Student: The site on this target, a histidine kinase domain-containing protein from Nitrosopumilales, features a phenylalanine on a loop, where a binder might meet its ring. Our binder is a nanobody, numbered sequentially along its chain.

Target: MPTADVKISCDPIRMTLVFTNLLTNAIDAINGSGAISVKVKQTKNKIIIDFENSGPTIPQDIMEKIFDPLFTTKSNGTGLGLPTCKKIVRQHNGDISVKNNPTTFTIELPQ

Starting binder: DVQLQASGGGSVQAGGSLRLSCVASQNNPRFSFMGWYRQVPGSQRERVALIYQGNINYAGSVEGRFTISRDNAKNSIYLQMNNLKPEDSAVYYCRAHDGGEYWGQGTQVTVSS

Computed backbone of the complex, before any changes:
Amino acid sequence: MPTADVKISCDPIRMTLVFTNLLTNAIDAINGSGAISVKVKQTKNKIIIDFENSGPTIPQDIMEKIFDPLFTTKSNGTGLGLPTCKKIVRQHNGDISVKNNPTTFTIELPQ
Amino acid sequence: DVQLQASGGGSVQAGGSLRLSCVASQNNPRFSFMGWYRQVPGSQRERVALIYQGNINYAGSVEGRFTISRDNAKNSIYLQMNNLKPEDSAVYYCRAHDGGEYWGQGTQVTVSS
């Protein structure tokens, strides 16, 4: 955890929905067995939040498509879909990305 | 080695319905991704519907008509296809991923005028 208060200029309700969605996705990915880690890092110009999980990797050919706004609907729960999460993050001049090994969703927000 | 068995294809008139099933040979709750693809001869396989961590995506050409679902207890995914059109005719393949790639052998869907 950062040693100082981290302040983000954002709509806290919408950003909380993003964080909740990513956490819910991580919980689903480990399917009752595994580890989840949320890490916050602050640089000069950015706040970086990593949502890591020990679940299975994401197929390489769909890595960029999971944020694609085509016809995506959240089918099983109360949270947002990943495309909506990207939209909200982009509206806050940030970026969301994903990588494997371990599976990690990263939000970057300007400070 | 995981094998996916797709079934449920057949011939139907336009406007009809079919339900495809895909059963995995092993109970593997670690499939992070499962989905349906289709292929017309001479073309590449195209995405029809997929499930990733509770997020569902459909190709635009099938949204509103097709429904993908997953039953982890039966190691199965399904594709309910309603209001079928001749352009839906193809071989349908299921796909699963747990770090490795697994493809079913396909099931033919033929929709006549």
């Amino acid at each position: 955890m950062p040693t100082a208060d981290v302040k983000i200029s954002c709509d806290p309700i919408r950003m909380t929905l993003v964080f909740t969605n990513l956490l819910t996705n991580a919980i689903d990915a480990i399917n009752g067995s595994g580890a989840i880690s949320v890490k916050v890092k602050q640089t000069k110009n950015k706040i970086i939040i990593d949502f890591e999980n020990s679940g299975p990797t994401i197929p390489q050919d769909i890595m960029e498509k999971i944020f694609d706004p085509l016809f995506t609907t959240k089918s099983n729960g109360t949270g947002l879909g990943l495309p909506t999460c990207k939209k909200i993050v982009r509206q806050h001049n940030g970026d969301i990305s994903v990588k494997n090994n371990p599976t990690t969703f990263t939000i970057e927000l300007p400070q | 080695d995981v094998q996916l068995q797709a079934s449920g294809g057949g011939s139907v008139q336009a406007g009809g319905s079919l339900r495809l099933s895909c059963v995995a040979s092993q109970n593997n709750p670690r499939f992070s991704f499962m989905g349906w693809y289709r292929q017309v001869p001479g073309s590449q396989r195209e995405r029809v519907a997929l499930i990733y961590q509770g997020n569902i995506n459909y190709a635009g050409s099938v949204e509103g008509r097709f429904t993908i679902s997953r039953d982890n207890a039966k190691n199965s995914i399904y594709l309910q296809m309603n209001n079928l059109k001749p352009e839906d005719s193809a071989v349908y393949y299921c796909r699963a991923h747990d770090g490795g790639e697994y493809w079913g052998q396909g099931t033919q869907v033929t929709v006549s005028s």

Tutor: Every structure and binding verdict here comes from computation, with nothing measured. Each variant carries substitutions in the binder and is compared with the best design so far.

Student: Hypothetically, would Tyr58Arg/Glu101Leu make binding worse or better?

Tutor: Worse, in the prediction. Binder Tyr58 has no steady contact, and Glu101 sits near the like-charged target Asp61. Removing that repulsion sounds helpful, but the variant has no reliable pose, so the cause is unclear.

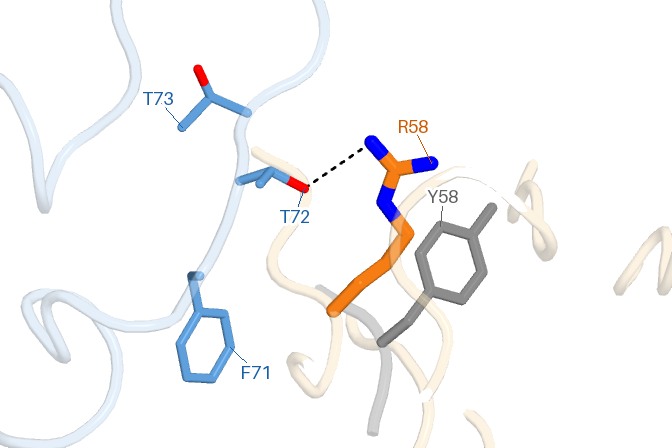
Tyr58Arg near target Phe71, Thr72 and Thr73, with the old side chain gray, the new one orange and target residues blue. These views use one predicted model apiece and draw its polar contacts as dashes; the text counts only contacts that most of the models share.

Student: Does Tyr52Leu/Gln53Gly improve binding, or is it a liability?

Tutor: Neither; it's predicted to be neutral. In CDR2, Tyr52 rests against target Ile58, Ile66 and Leu82, while leucine keeps only Ile58. Glycine gives up Gln53's packing on target Asn25 and Ala29. Those lost contacts seem dispensable here.

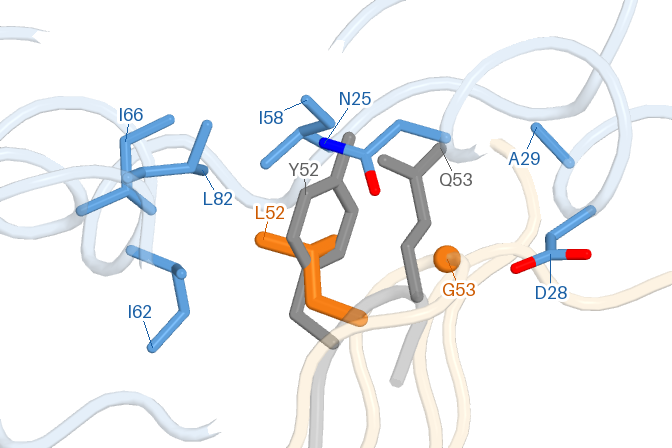
Tyr52Leu/Gln53Gly with target Asn25, Ala29, Ile58, Ile66 and Leu82.

Student: Does Gly54Asp/Asp98Glu strengthen binding?

Tutor: No, predicted binding stays about the same. Both old residues only graze the target. Asp54 gains a backbone hydrogen bond with target Lys74, and Glu98 meets target Pro56. However, Asp54 also approaches the negative target Asp28, perhaps offsetting those additions.

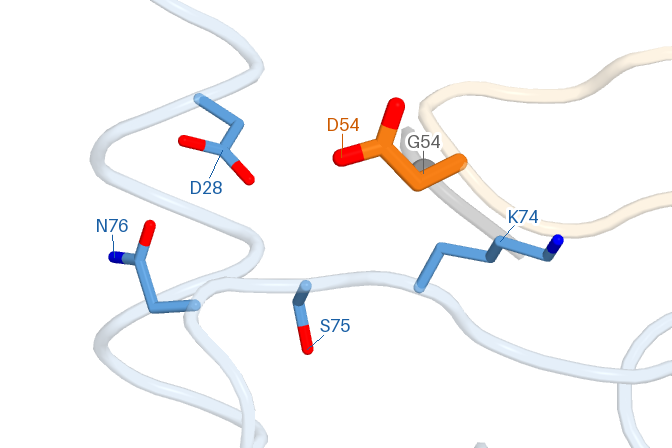
Gly54Asp with target Asp28, Lys74, Ser75 and Asn76.

Student: Would Tyr52Lys/Ile56Trp be a gain or a loss?

Tutor: A predicted loss, with no dependable pose. Lysine may bring a charge into the greasy patch that Tyr52 occupies. Tryptophan adds bulk where binder Ile56 pairs its backbone with target Thr73. Either could be responsible.

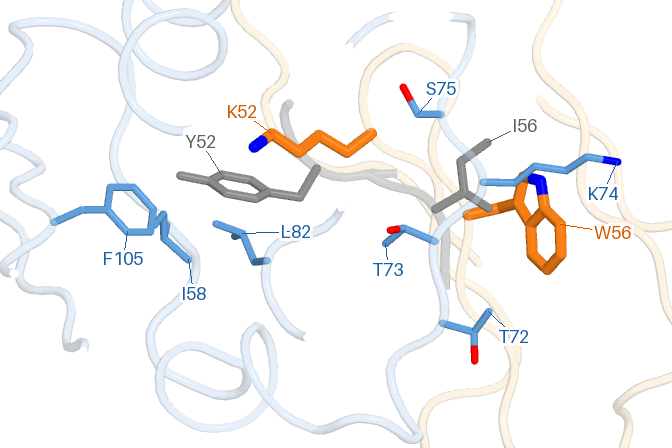
Tyr52Lys/Ile56Trp with target Ile58, Thr73, Lys74 and Leu82.

Student: Characterise the binding outcome of Gly54Gln/Gly99Asn.

Tutor: Improved predicted binding, making this the best design so far. Both glycines hardly reach the target. Gln54 hydrogen-bonds to target Asn25 and pairs its backbone with Asn76, while Asn99 in CDR3 bonds to target Thr57, including its backbone. Binder Ile56 and Asn57 also gain bonds to the backbones of target Lys74 and Phe71. Amides plausibly suit these polar edges, though the credit can't be divided.

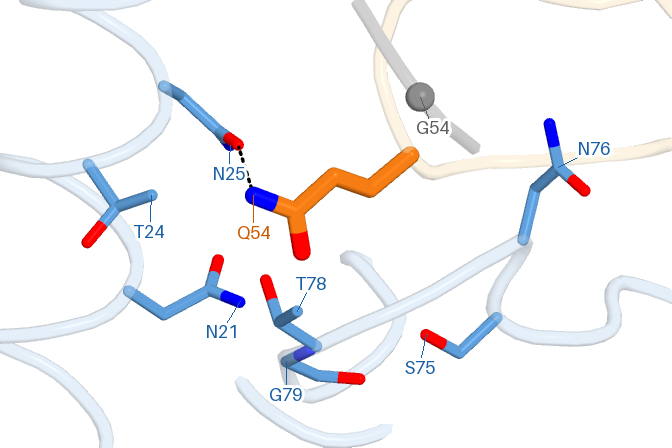
Gly54Gln with target Thr24, Asn25 and Asn76.

Student: Is Arg30Thr/Tyr58Trp expected to be affinity-enhancing or affinity-reducing?

Tutor: Expected to be neither. In CDR1, threonine lies against target Asn31 as arginine does, and either ring at binder position 58 only brushes the target. The new bonds to target Lys74 and Phe71 disappear without evident cost.

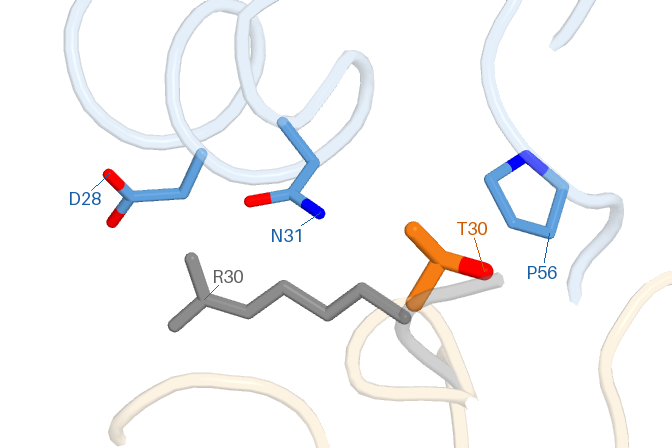
Arg30Thr with target Asp28, Asn31 and Pro56.

Student: Would Gln54His/Ile56Val make binding worse or better?

Tutor: Neither, as modelled. His54 trades glutamine's bonds to target Asn25 and Asn76 for one to Asp28. Val56 loses isoleucine's backbone bonds to target Thr73 and Lys74. The contacts alone don't explain why this is tolerated.

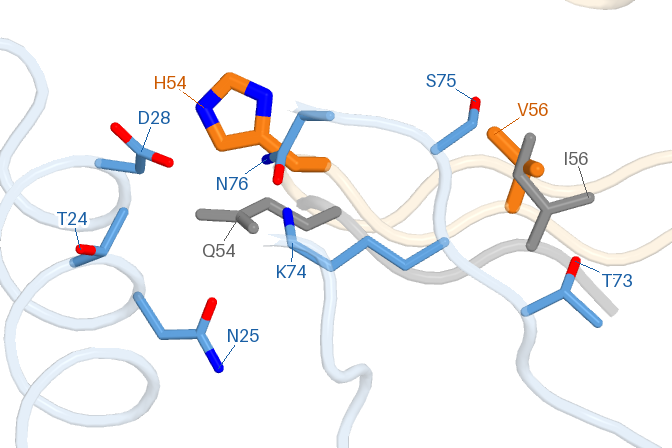
Gln54His/Ile56Val with target Asn25, Asp28, Thr73, Lys74 and Asn76.

Student: Does Tyr52Leu/Gln54Gly improve binding, or is it a liability?

Tutor: It's computed to be neutral. Leu52 keeps target Ile58 and Ile66 but loses Phe105, which tyrosine reaches in this design. Gly54 retains the backbone bond to target Asn76. Binder Asn55 takes over bonding to target Asn25, and Gln53 adds packing, so neighbours may compensate.

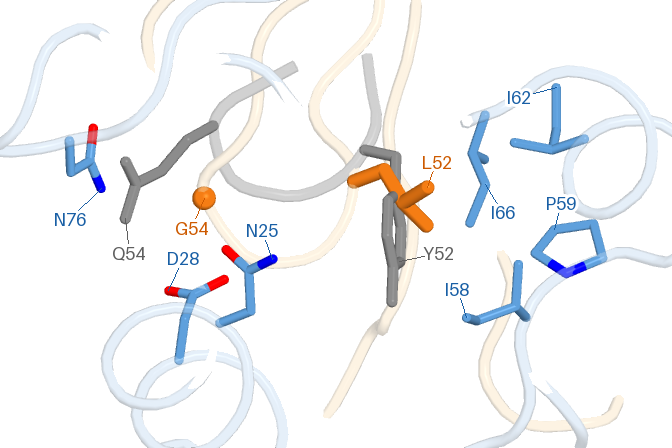
Tyr52Leu/Gln54Gly with target Asn25, Ile58, Ile66 and Asn76.

Student: Does Gln54Asn/His97Leu strengthen binding?

Tutor: No, predicted binding gets much weaker, and the pose is uncertain. Binder His97 hydrogen-bonds to target Thr57 and lies against Ile58 and Pro59; leucine has neither its ring nor its polar atoms. Since binder position 54 has accepted other residues, His97Leu is the likelier cause, though it isn't isolated.

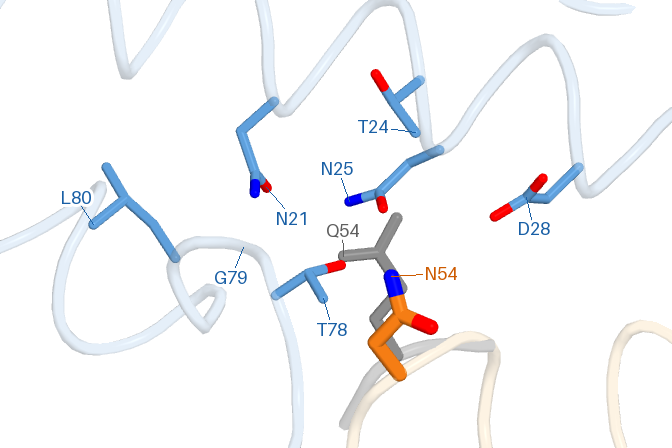
Gln54Asn with target Thr24, Asn25 and Asp28.

Student: Would Tyr52Glu/Asn99Ile be a gain or a loss?

Tutor: A large predicted loss, with no trustworthy pose. Glutamate would place a charge among target Ile58, Ile66 and Phe105, and isoleucine lacks Asn99's amide for bonding to target Thr57. Both are plausible penalties.

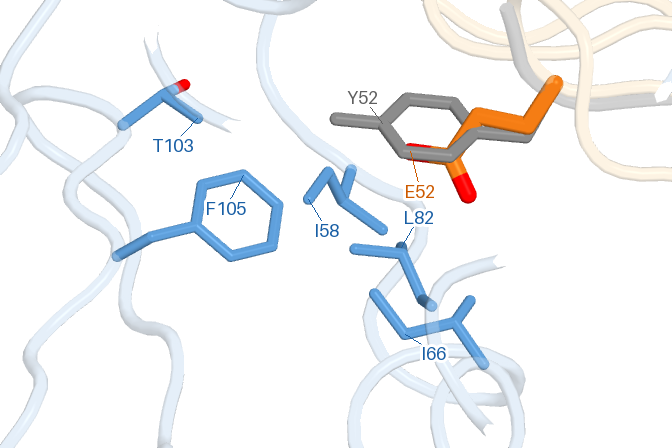
Tyr52Glu, laid onto the earlier design's pose, with target Ile58, Ile66, Leu82 and Phe105.

Student: Characterise the binding outcome of Gln54Gly/His97Tyr.

Tutor: Unchanged predicted binding. Gly54 loses glutamine's hydrogen bonds. Tyr97 loses histidine's too, but its ring still covers target Thr57, Ile58 and Pro59. Set beside the leucine variant, this suggests that a ring matters more than hydrogen bonding at binder position 97.

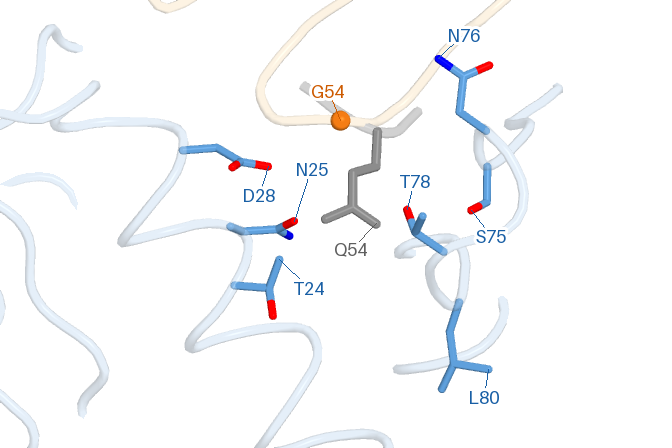
Gln54Gly with target Asn25, Asp28, Ser75 and Asn76.

Student: Is Arg30Phe/Gln54Thr expected to be affinity-enhancing or affinity-reducing?

Tutor: Expected to be neither. Phe30 adds target Ala29 to the Asn31 contact. Thr54 keeps glutamine's bonds and nestles against target Thr24, Asn25 and Asp28. Meanwhile binder Ser32 and His97 lose their bonds to the backbone of target Thr57, possibly cancelling any benefit.

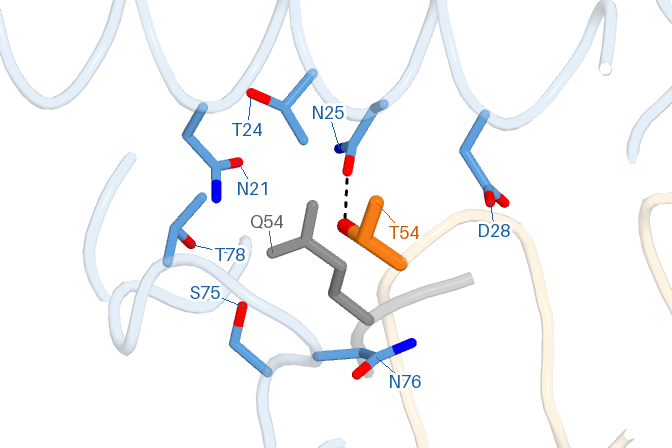
Gln54Thr with target Thr24, Asn25, Asp28 and Asn76.

Student: Would Arg30His/Ile56Leu make binding worse or better?

Tutor: Neither, by prediction. His30 adds a hydrogen bond to the existing contact with target Asn31. Leu56 keeps isoleucine's contacts with target Lys74 and Asn76 but drops the Thr73 bond. It looks like an even exchange.

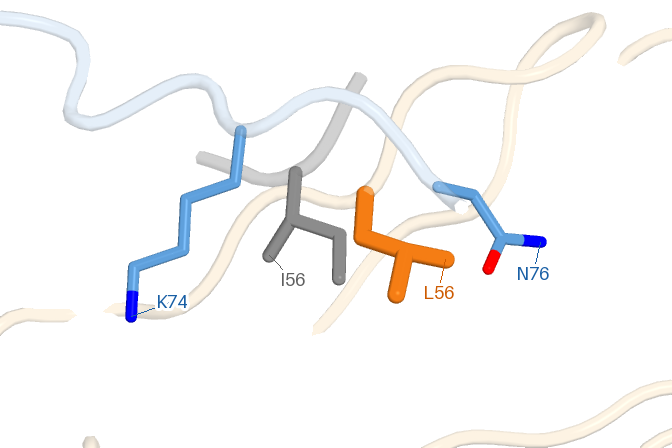
Ile56Leu with target Lys74 and Asn76.

Student: Does Phe33Pro/Leu50Ile improve binding, or is it a liability?

Tutor: It's a predicted liability, and no clear pose emerges. Binder Phe33 covers target Pro59 and Ile62, while Leu50 meets the target's loop phenylalanine, Phe71. Proline might distort CDR1, or isoleucine's different branching might fit poorly.

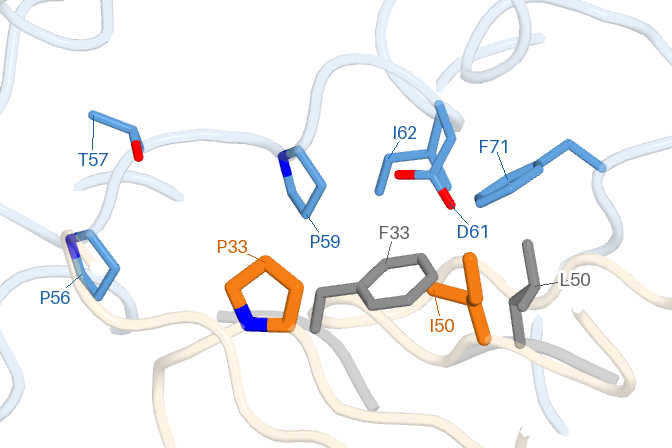
Phe33Pro/Leu50Ile with target Pro59, Ile62 and Phe71.

Student: Does Arg30Leu/Gln54Glu strengthen binding?

Tutor: No, modelled binding stays about the same. Leu30 largely withdraws from target Asn31. Glu54 exchanges the bonds to target Asn25 and Asn76 for a backbone bond with Lys74, and binder Ile56 shifts its pairing to target Thr72. The loops seem able to meet in several ways.

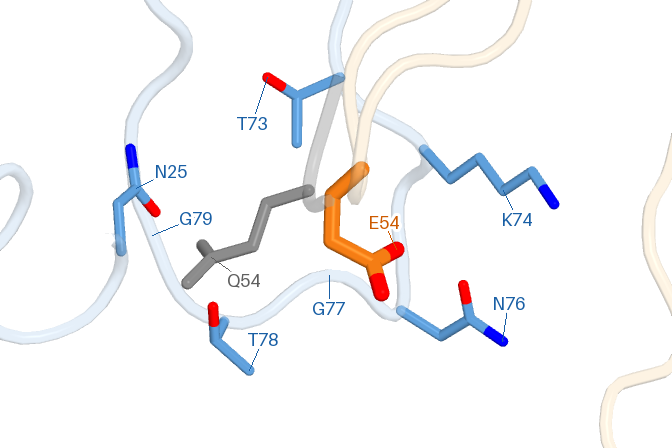
Gln54Glu with target Asn25, Lys74 and Asn76.

Student: Would Tyr52Phe/Asn57Ser be a gain or a loss?

Tutor: A large predicted gain, and it becomes the best design so far. Tyr52 contacts target Ile58, Ile66 and Phe105, whereas Phe52 settles against Ile62, Ile66, Phe71 and Thr72. Ser57 keeps asparagine's packing and backbone-directed bond at target Phe71. Binder Tyr58 now engages target Thr73 and Lys74, and Gln54 switches from target Asn25 to Asp28. Shedding the hydroxyl may let the ring sit better among nonpolar residues, but the smaller serine could also help.

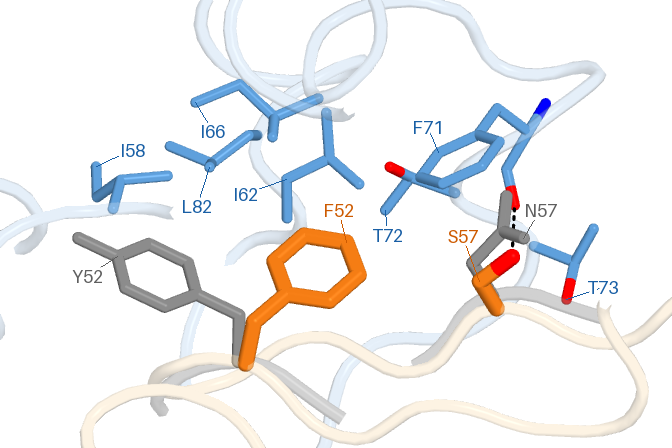
Tyr52Phe/Asn57Ser with target Ile62, Ile66, Phe71 and Thr72.

Student: Characterise the binding outcome of Phe33Leu/Gln53Met.

Tutor: Improved predicted binding, so both substitutions carry forward. Leu33 covers target Pro59 and Ile62 as phenylalanine does. Met53 keeps glutamine's contact with target Phe105 and adds Ile58, and binder Glu63 now touches target Thr73. A flexible nonpolar chain plausibly suits this patch better than an amide, though neither substitution is tested alone.

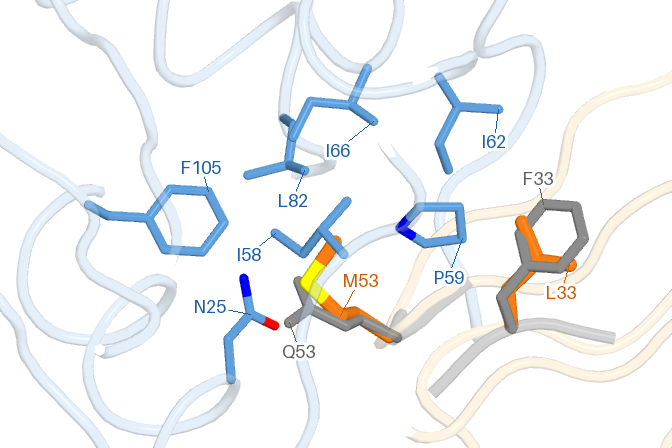
Phe33Leu/Gln53Met with target Ile58, Pro59, Ile62 and Phe105.

Student: Is Arg30Asn/Leu33Tyr expected to be affinity-enhancing or affinity-reducing?

Tutor: Expected to be reducing. In this design, binder Arg30 bonds to the backbones of target Ile30 and Ser33; asparagine instead rests on target Pro56. Tyr33 extends leucine's contacts to target Ile58, while binder Met53 loses that partner. Crowding, the lost bonds, or both could explain it.

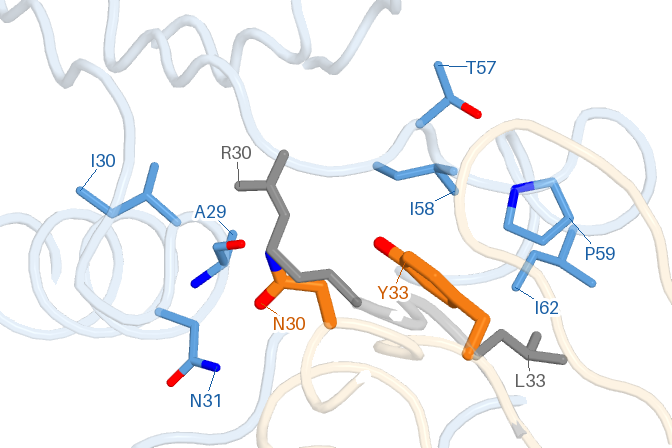
Arg30Asn/Leu33Tyr with target Ile30, Asn31, Ile58, Pro59 and Ile62.

Student: Would Ile56Glu/Asp98Asn make binding worse or better?

Tutor: Neither, according to the prediction. Glu56 preserves the backbone pairing with target Thr73 and Lys74 and adds packing on Lys74 and Asn76. Binder position 98 stays peripheral. Backbone bonds need no particular side chain, which may explain the tolerance.

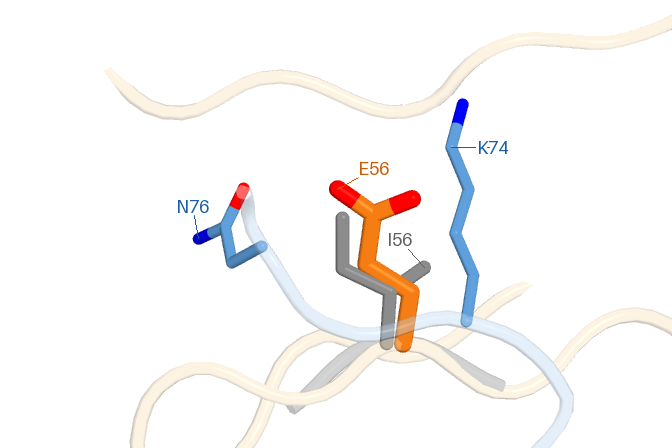
Ile56Glu with target Lys74 and Asn76.

Student: Which design comes out best overall?

Tutor: The one combining Gly54Gln/Gly99Asn, Tyr52Phe/Asn57Ser and Phe33Leu/Gln53Met. It has a confidently modelled interface and is predicted to bind far better than the starting design.

Final binder: DVQLQASGGGSVQAGGSLRLSCVASQNNPRFSLMGWYRQVPGSQRERVALIFMQNISYAGSVEGRFTISRDNAKNSIYLQMNNLKPEDSAVYYCRAHDNGEYWGQGTQVTVSS

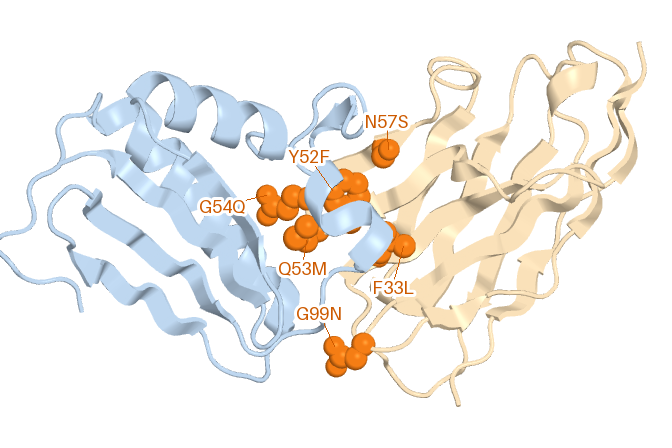
The whole final complex, with the target pale blue, the binder pale orange and side chains that differ from the start as orange spheres.

Student: So what does this target want from a binder?

Tutor: The predictions favor a nonpolar core: binder Phe52 against target Ile62, Ile66 and Phe71, Met53 against target Ile58 and Phe105, and Leu33 over target Pro59 and Ile62. Around it, they favor polar partners, with binder Ser57 bonding to the backbone of target Phe71 and CDR2 pairing its backbone with target Thr73, Lys74 and Asn76. In CDR3, they favor a ring at position 97 and Asn99 beside target Thr57. Binder Arg95 forms a salt bridge with target Asp61, though its importance is untested.

Binder positions 30, 54 and 56 accept varied side chains, but not in every combination. The predictions argue most against a charge at position 52 and nonpolar chains replacing His97 or Asn99, and they also caution against proline or tyrosine at 33 and tryptophan at 56. Since substitutions come in pairs, each warning remains an inference.